# Reshaping a nanobody against a plant leucine-rich repeat protein

The target is a leucine-rich repeat-containing N-terminal plant-type domain-containing protein from Pentapetalae, possibly just one domain of it: MPLNWSSPDCCHWEGVACGPNSRVTSLELPVRGLRGSISPSLGNLTYLSHLNLTRNWLSGNLPDVLLSRFTHLGILSSNKLFNERPLSLPLPFSIQVVDLSSNLFTQMIQTSFLKMASALVIFNVSYNFFSGPLHHLSAPVPHS

The binder is a 112-residue nanobody, starting from this sequence: EVQLVESGGGLVQAGGSLRLSCVASGINAGLKMAAWYRQPPGNERDWVATIYEDIKRYADSVKGRFTVSRDNAKNTLYLQMNSLEPEDTATYYCWDRKHPIWGQGTLVTVSS

In silico complex, binder last:
């Protein structure tokens, strides 16, 4: 992710949506051939609520600060992302959709990750290399 | 029917080496997205190494000592383990992401 998302002019970029205060609220960049790592600076988008980067070639460690931006929807499926530490930072209470499937994640998902996520409808972590109990390596956990 | 058979484990002294093999059967294009795990006695199964196309990644505890590799013609995944330590004692398993099944594993015991 080489782009600087702090510029006011980014609201006119394809796949970017902004709120009434010209702050980025949504990044929809599926299937864009994006390469490289996700910059932690993406977490500076404090109004971000919807993030979809599915089916790119993103690699590297998933920054902890980005997880705090999963306020409604976070879709990072089908990339080459990994995690150097267990997923332990609690997802925001408001999150409805999390899809991390088909990546290279290896460190376990701790119970704290989901502790606050009472609005979650979709949680998909399948097709990865997670450590821990075998049930965490299987099909997505369904939510009502 | 897809099966994974691990082999090559055994008893070895600290500082020694072993090479583990994992043969996949019933999979025509298997082990391209594969990993080694280990389960120390009385503990959970932990990730050791991943091979994904040309990308290889290792757990911090094994970096520089272990090497994962693949022979596509033999549908076989390898783990070369050098400079073994007693903390490496575990049952070792291979795993294929596309066909998520577990084999019986192969026991590695490292004596001090």
């Amino acid at each position: 992710m080489p782009l600087n998302w702090s510029s006011p002019d980014c609201c006119h970029w394809e796949g970017v949506a902004c709120g009434p205060n010209s702050r980025v609220t949504s990044l929809e960049l599926p299937v864009r051939g994006l390469r490289g790592s996700i910059s932690p600076s993406l977490g500076n988008l404090t109004y971000l609520s919807h993030l979809n980067l599915t089916r790119n070639w993103l690699s590297g460690n998933l920054p902890d600060v980005l997880l705090s931006r999963f306020t409604h929807l976070g879709i990072l499926s089908s990339n080459k992302l990994f995690n150097e530490r267990p997923l332990s930072l609690p997802l925001p209470f408001s999150i409805q959709v999390v899809d991390l499937s088909s990546n290279l994640f290896t460190q376990m998902i701790q119970t704290s990750f989901l502790k606050m996520a009472s609005a979650l409808v979709i949680f998909n972590v399948s097709y990865n290399f997670f450590s821990g109990p075998l049930h965490h390596l299987s099909a997505p956990v369904p939510h009502s | 029917e897809v099966q994974l058979v691990e082999s090559g484990g055994g008893l070895v002294q600290a500082g020694g080496s072993l090479r583990l093999s994992c043969v996949a059967s019933g999979i025509n294009a298997g082990l391209k997205m594969a990993a080694w795990y280990r389960q120390p006695p009385g503990n959970e199964r932990d990730w050791v190494a991943t091979i994904y196309e040309d990308i290889k990644r290792y757990a911090d505890s094994v970096k520089g000592r272990f090497t994962v590799s693949r022979d596509n013609a033999k549908n076989t995944l390898y783990l070369q383990m050098n400079s073994l330590e007693p903390e490496d004692t575990a049952t070792y398993y291979c795993w294929d992401r596309k066909h998520p099944i577990w084999g019986q594993g192969t026991l590695v015991t490292v004596s001090s």

The site lies on target loops. Target Phe129 sits against binder Ala35, Tyr37, Thr50, Trp95 and Arg97. The binder's CDR2 meets target Lys80, Phe82 and Leu104, while its framework reaches Thr106, Ser131 and Pro133. Numbering is sequential along each chain, with no antibody scheme applied.

All structures and binding effects here are computed, not measured in a laboratory. Each design makes replacements in the binder and is compared with the parent, the best design so far.

## R57L and R97W

Binder Arg57, in CDR2, rests on target Phe82. Arg97, in CDR3, lies along target Ser102, Tyr127, Asn128 and Phe129, and hydrogen-bonds to the backbones of Asn103 and Tyr127.

Modeling suggests that with R57L and R97W the binder loses affinity. No reliable pose emerges. Lost polar contacts may be responsible, though the two replacements cannot be separated.

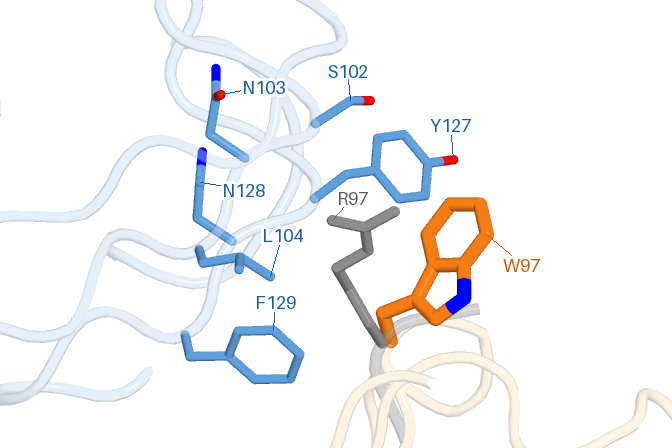
R97W laid onto the parent's pose, with the old side chain gray, the new one orange, and target residues including Asn103, Tyr127 and Phe129 blue. Dashes in these pictures mark polar contacts in a single prediction; a bond that most other predictions lack is treated as absent in the text.

## R97Y

This design changes only Arg97, with its hydrogen bonds to the target backbone.

The predicted effect of R97Y on binding is a reduction, and the binder cannot be placed with confidence. A rigid tyrosine ring probably cannot reproduce arginine's flexible reach and hydrogen-bond donors.

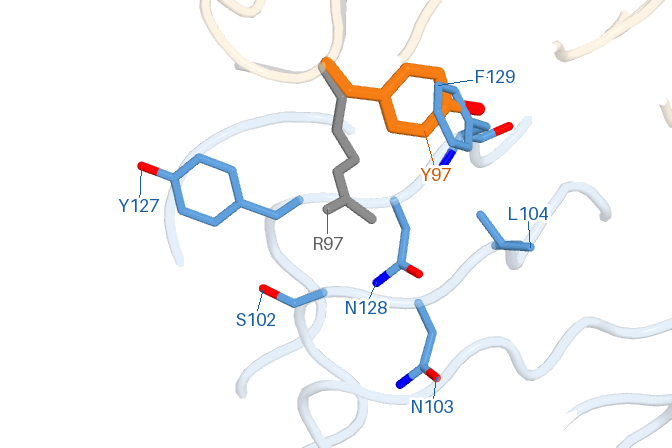
R97Y laid onto the parent's pose, beside target Asn103, Tyr127 and Phe129.

## M33H and Y52A

Met33, in CDR1, only grazes target Phe129. Tyr52, in CDR2, presses against target Lys80 and Leu104.

In silico, this variant's affinity improves greatly, and it becomes the parent. His33 brushes Lys80 and Phe129, while Ala52 keeps only the Leu104 contact. Removing a bulky ring may let CDR2 settle more comfortably, but histidine could equally contribute.

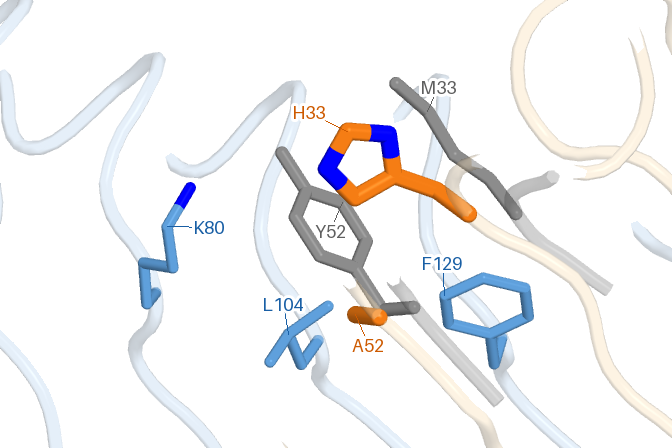
Y52A and M33H with target Lys80, Leu104 and Phe129.

## R97K and P100E

Arg97 still lies along target Ser102 and Tyr127 through Phe129, bonding to the Asn103 backbone. Pro100, also in CDR3, has no consistent target contact.

In the model, R97K with P100E seems highly unfavorable to binding, and gives no dependable pose. Lysine keeps the charge but lacks arginine's flat guanidinium group, and losing proline may loosen the loop. Either could matter.

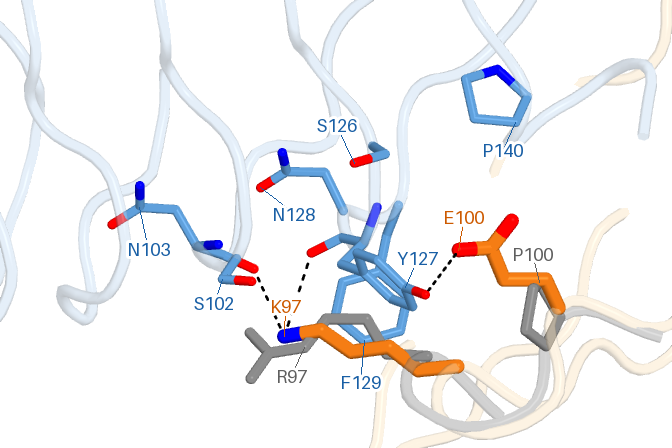
R97K and P100E near target Asn103, Tyr127, Phe129 and Pro140.

## R57K and P100Q

Arg57 leans on target Phe82, while Pro100 has no regular partner.

Set against the parent, the variant with R57K and P100Q has inferior predicted binding. Lys57 still meets Phe82, Gln100 reaches target Tyr127, and binder Trp47 gains packing on Ser131. However, Arg97 loses touch with Asn128. The added contacts apparently do not make up for what is disturbed.

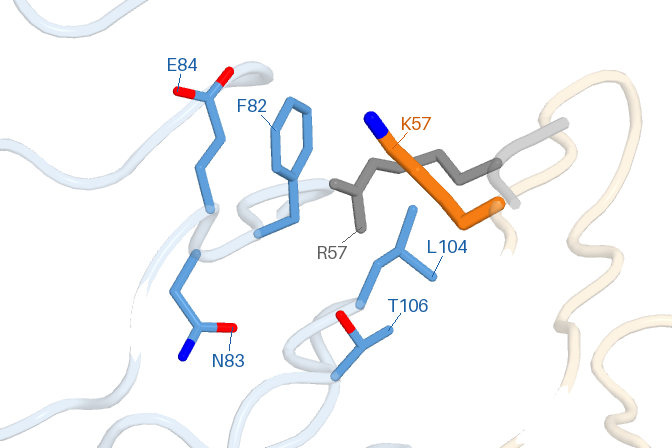
R57K near target Phe82, Glu84 and Leu104.

## R57F

Here the only change is to Arg57, the partner of target Phe82.

If R57F were made, binding would be expected to suffer severely. The model finds no convincing pose. Pairing aromatic rings sounds attractive, but arginine can also stack on a ring, and its charge and flexibility may suit this spot better.

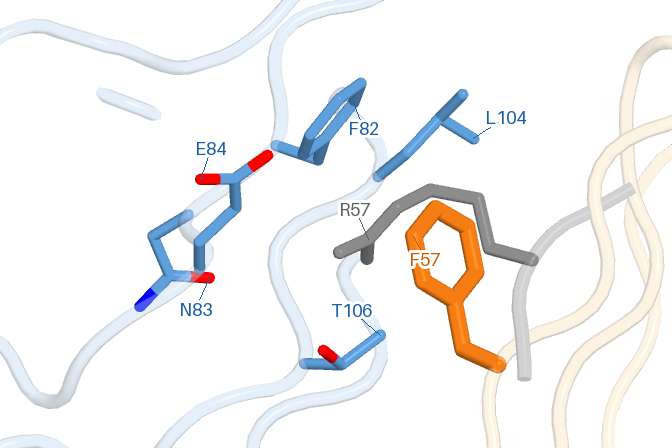
R57F near target Phe82, Glu84 and Leu104.

## A34V and W95M

Ala34, in CDR1, makes only glancing contact with target Phe129. Trp95, in CDR3, packs against the same ring.

Modeling suggests that with A34V and W95M the binder gains affinity, making this the new parent. Val34 remains peripheral and Met95 keeps the packing, although binder Tyr37 loses its hydrogen bond to the Phe130 backbone. Flexible methionine may fit around Phe129 more easily, or valine may firm up the binder's core.

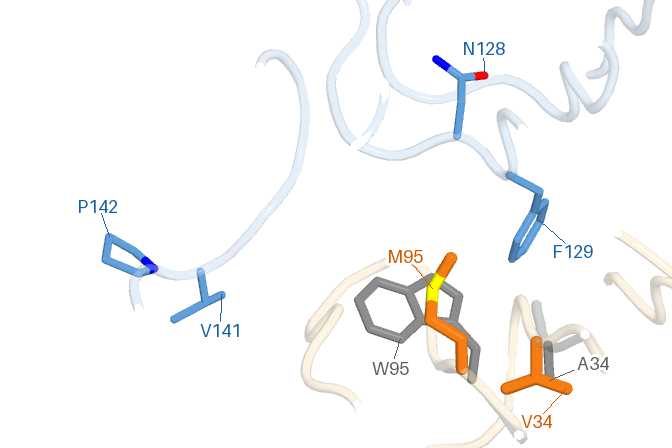
W95M and A34V with target Asn128, Phe129, Val141 and Pro142.

## A52I and R57Y

Both positions lie in CDR2, where Ala52 touches target Leu104 and Arg57 touches Phe82.

The computed effect of A52I with R57Y is a large reduction in binding, with no trustworthy pose. Tyrosine may share the difficulty of phenylalanine at 57, and branched isoleucine may add crowding at 52.

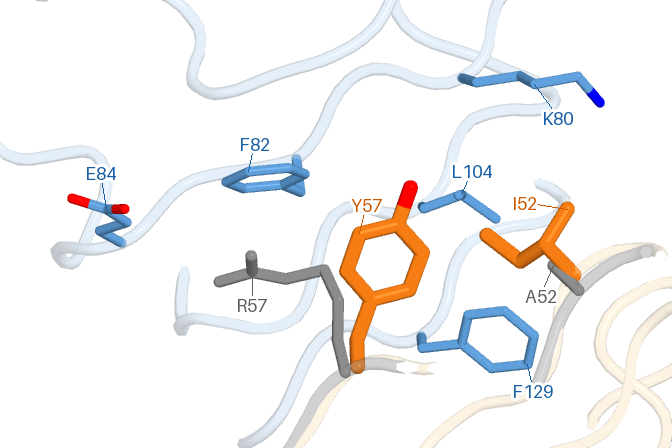
R57Y and A52I laid onto the parent's pose, near target Lys80, Phe82 and Leu104.

## K98D

Lys98, in CDR3, just brushes target Tyr127. Aspartate shortens the side chain and reverses its charge.

In silico, the K98D variant's affinity improves, and it takes over as parent. Asp98 also only brushes Tyr127, so its contacts do not explain the gain. An effect on loop shape or local charge is possible.

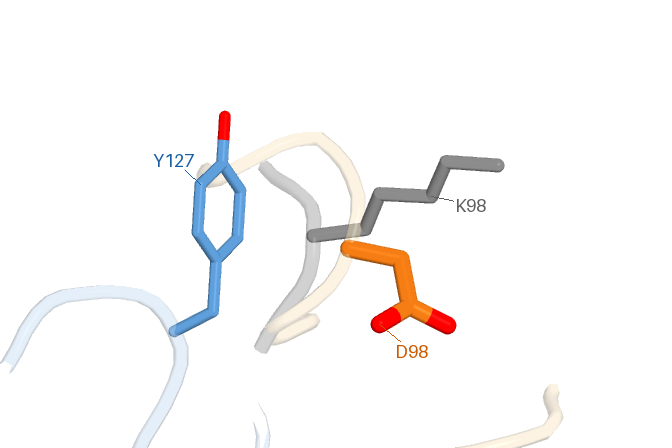
K98D beside target Tyr127.

## R57H and R97K

Arg57 sits on target Phe82. Arg97 spans target Ser102 and Tyr127 through Phe129, and bonds to the Asn103 backbone.

R57H with R97K appears unfavorable to predicted binding. His57 holds on to Phe82, and Lys97 still lies along Tyr127 through Phe129. But the Ser102 contact and Asn103 hydrogen bond disappear, and binder Ile55 leaves target Lys80. This suggests that positive charge alone does not do Arg97's job, though His57 may share the blame.

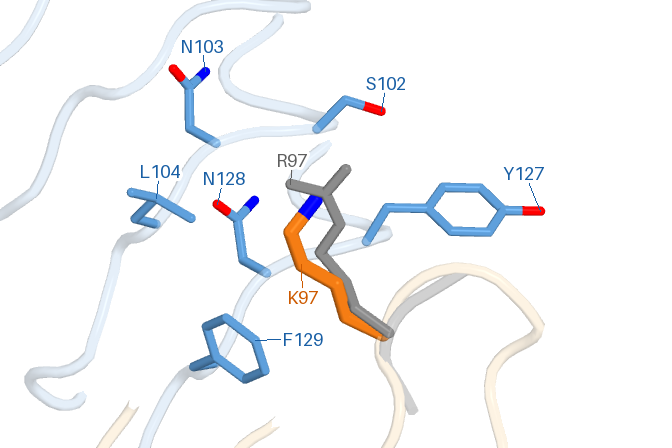
R97K beside target Ser102, Asn103, Tyr127 and Phe129.

## R57W

Tryptophan replaces Arg57, the residue lying against target Phe82.

Compared with the parent, the R57W variant's modeled binding is far inferior. Trp57 packs on target Leu104 instead of Phe82. As with phenylalanine, a large neutral ring seems a poor substitute for arginine here.

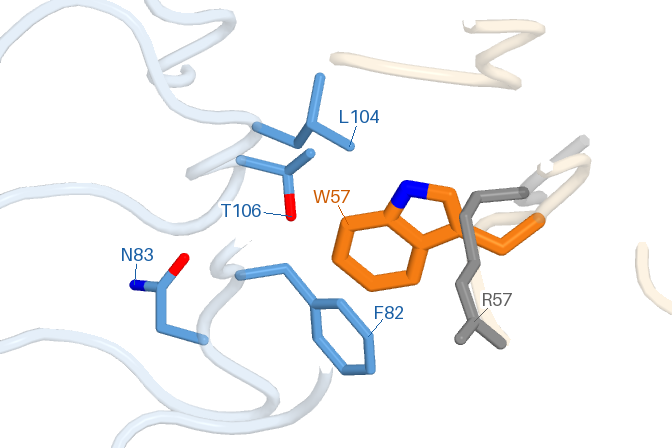
R57W with target Phe82 and Leu104.

## A35R and A52Y

Ala35, in CDR1, sits against target Phe129. Ala52 contacts target Leu104, and A52Y restores the starting residue.

If A35R and A52Y were made, binding would be predicted to fall sharply. No credible pose is found. Tyr52 was compatible with a pose in the starting design, so suspicion falls on Arg35, which puts a long, charged side chain where Phe129 nestles. The pairing leaves that unproven.

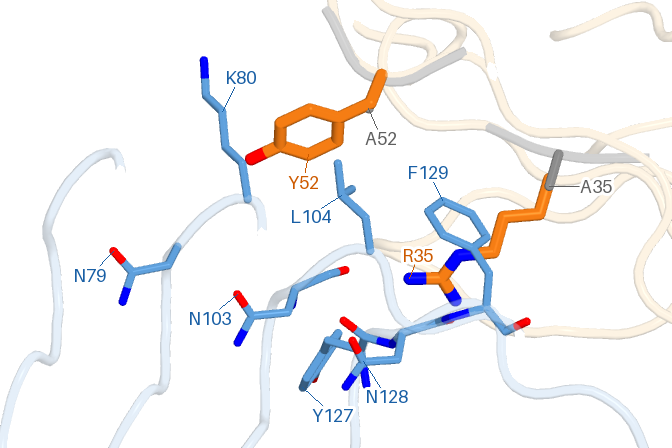
A35R and A52Y laid onto the parent's pose, near target Lys80, Leu104 and Phe129.

## D98T and P100D

Asp98 lightly touches target Tyr127, and in this parent Pro100 packs against that ring.

Modeling suggests that with D98T and P100D the binder loses affinity. Neither new residue keeps a stable target contact. Arg97 gains a hydrogen bond to the Tyr127 backbone but leaves Ser102. Losing proline's packing is a plausible cost, as is undoing the benefit of Asp98.

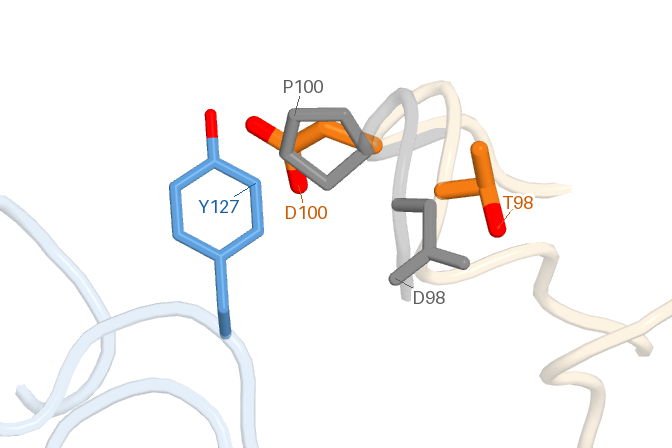
D98T and P100D near target Tyr127.

## R57D and P100S

Arg57 and Pro100 each rest on a target ring, Phe82 and Tyr127 respectively.

The predicted effect of R57D with P100S is a steep reduction in binding. The pose shifts, Asp57 has no lasting contact, and Ser100 only skims Tyr127. Arg97 again trades Ser102 for a hydrogen bond to the Tyr127 backbone. These short polar side chains probably cover the rings poorly.

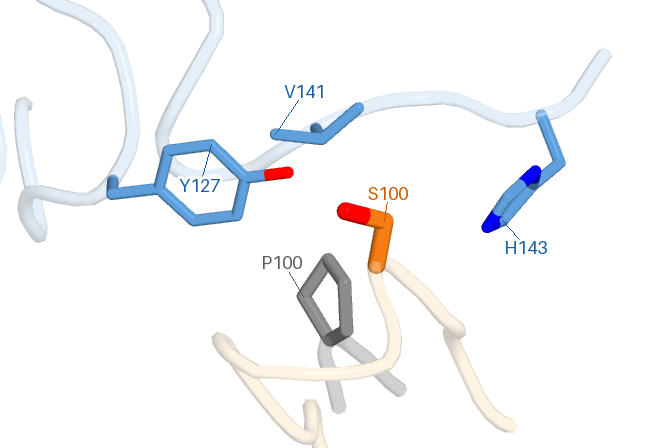
P100S near target Tyr127, Val141 and His143.

## E53R and R97F

Glu53, in CDR2, forms a salt bridge with target Lys80. Arg97 runs along target Ser102 and Tyr127 through Phe129, bonding to the Asn103 backbone.

In silico, this variant's affinity declines steeply, and its pose is uncertain. Arg53 would face a like charge on Lys80, while the Phe97 side chain cannot donate hydrogen bonds. Both are likely costs.

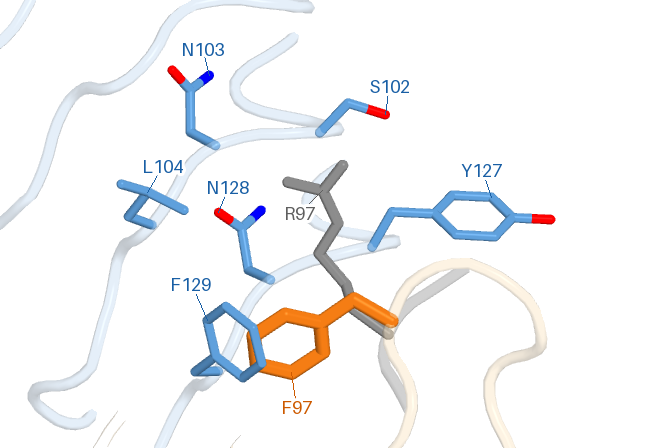
R97F laid onto the parent's pose, beside target Asn103, Tyr127 and Phe129.

## The resulting binder

The best design overall carries M33H, A34V, Y52A, W95M and K98D: EVQLVESGGGLVQAGGSLRLSCVASGINAGLKHVAWYRQPPGNERDWVATIAEDIKRYADSVKGRFTVSRDNAKNTLYLQMNSLEPEDTATYYCMDRDHPIWGQGTLVTVSS

Its predicted binding is far better than the starting design's, and its interface is modeled with confidence. In this model, binder Tyr37 again bonds to the target Phe130 backbone, and binder Arg45 makes a backbone hydrogen bond with target Gly132.

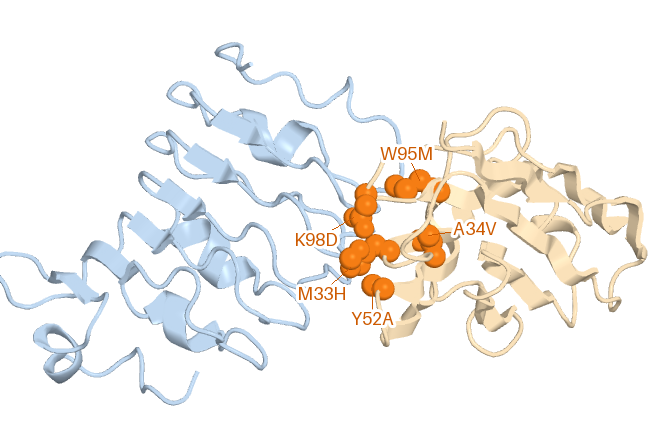
The whole final complex, with the target pale blue, the binder pale orange, and side chains that differ from the start as orange spheres.

## What this target wants

The predictions favor a snug, uncharged pocket for target Phe129, built from binder Ala35, Tyr37, Thr50 and Met95. Beside it they favor arginine at 97, which combines long reach with a hydrogen bond to the target Asn103 backbone. Framework residues Glu44, Arg45 and Trp47 extend the interface along target Ser131 to Pro133, though none was varied.

In CDR2, the favored arrangement is arginine at 57 on target Phe82, acidic Glu53 and nonpolar Ile55 at Lys80, and a small residue at 52 by Leu104. Near target Tyr127, the models prefer Asp98 and Pro100. The support for Ala52 and Met95 comes only from paired replacements, with His33 and Val34 respectively.

The clearest things to avoid are aromatic rings at 57 and 97, since R57F, R57W and R97Y each lower predicted binding on their own. Paired replacements also argue against lysine at 97, bulk at 35 or 52, positive charge at 53 and loss of Pro100.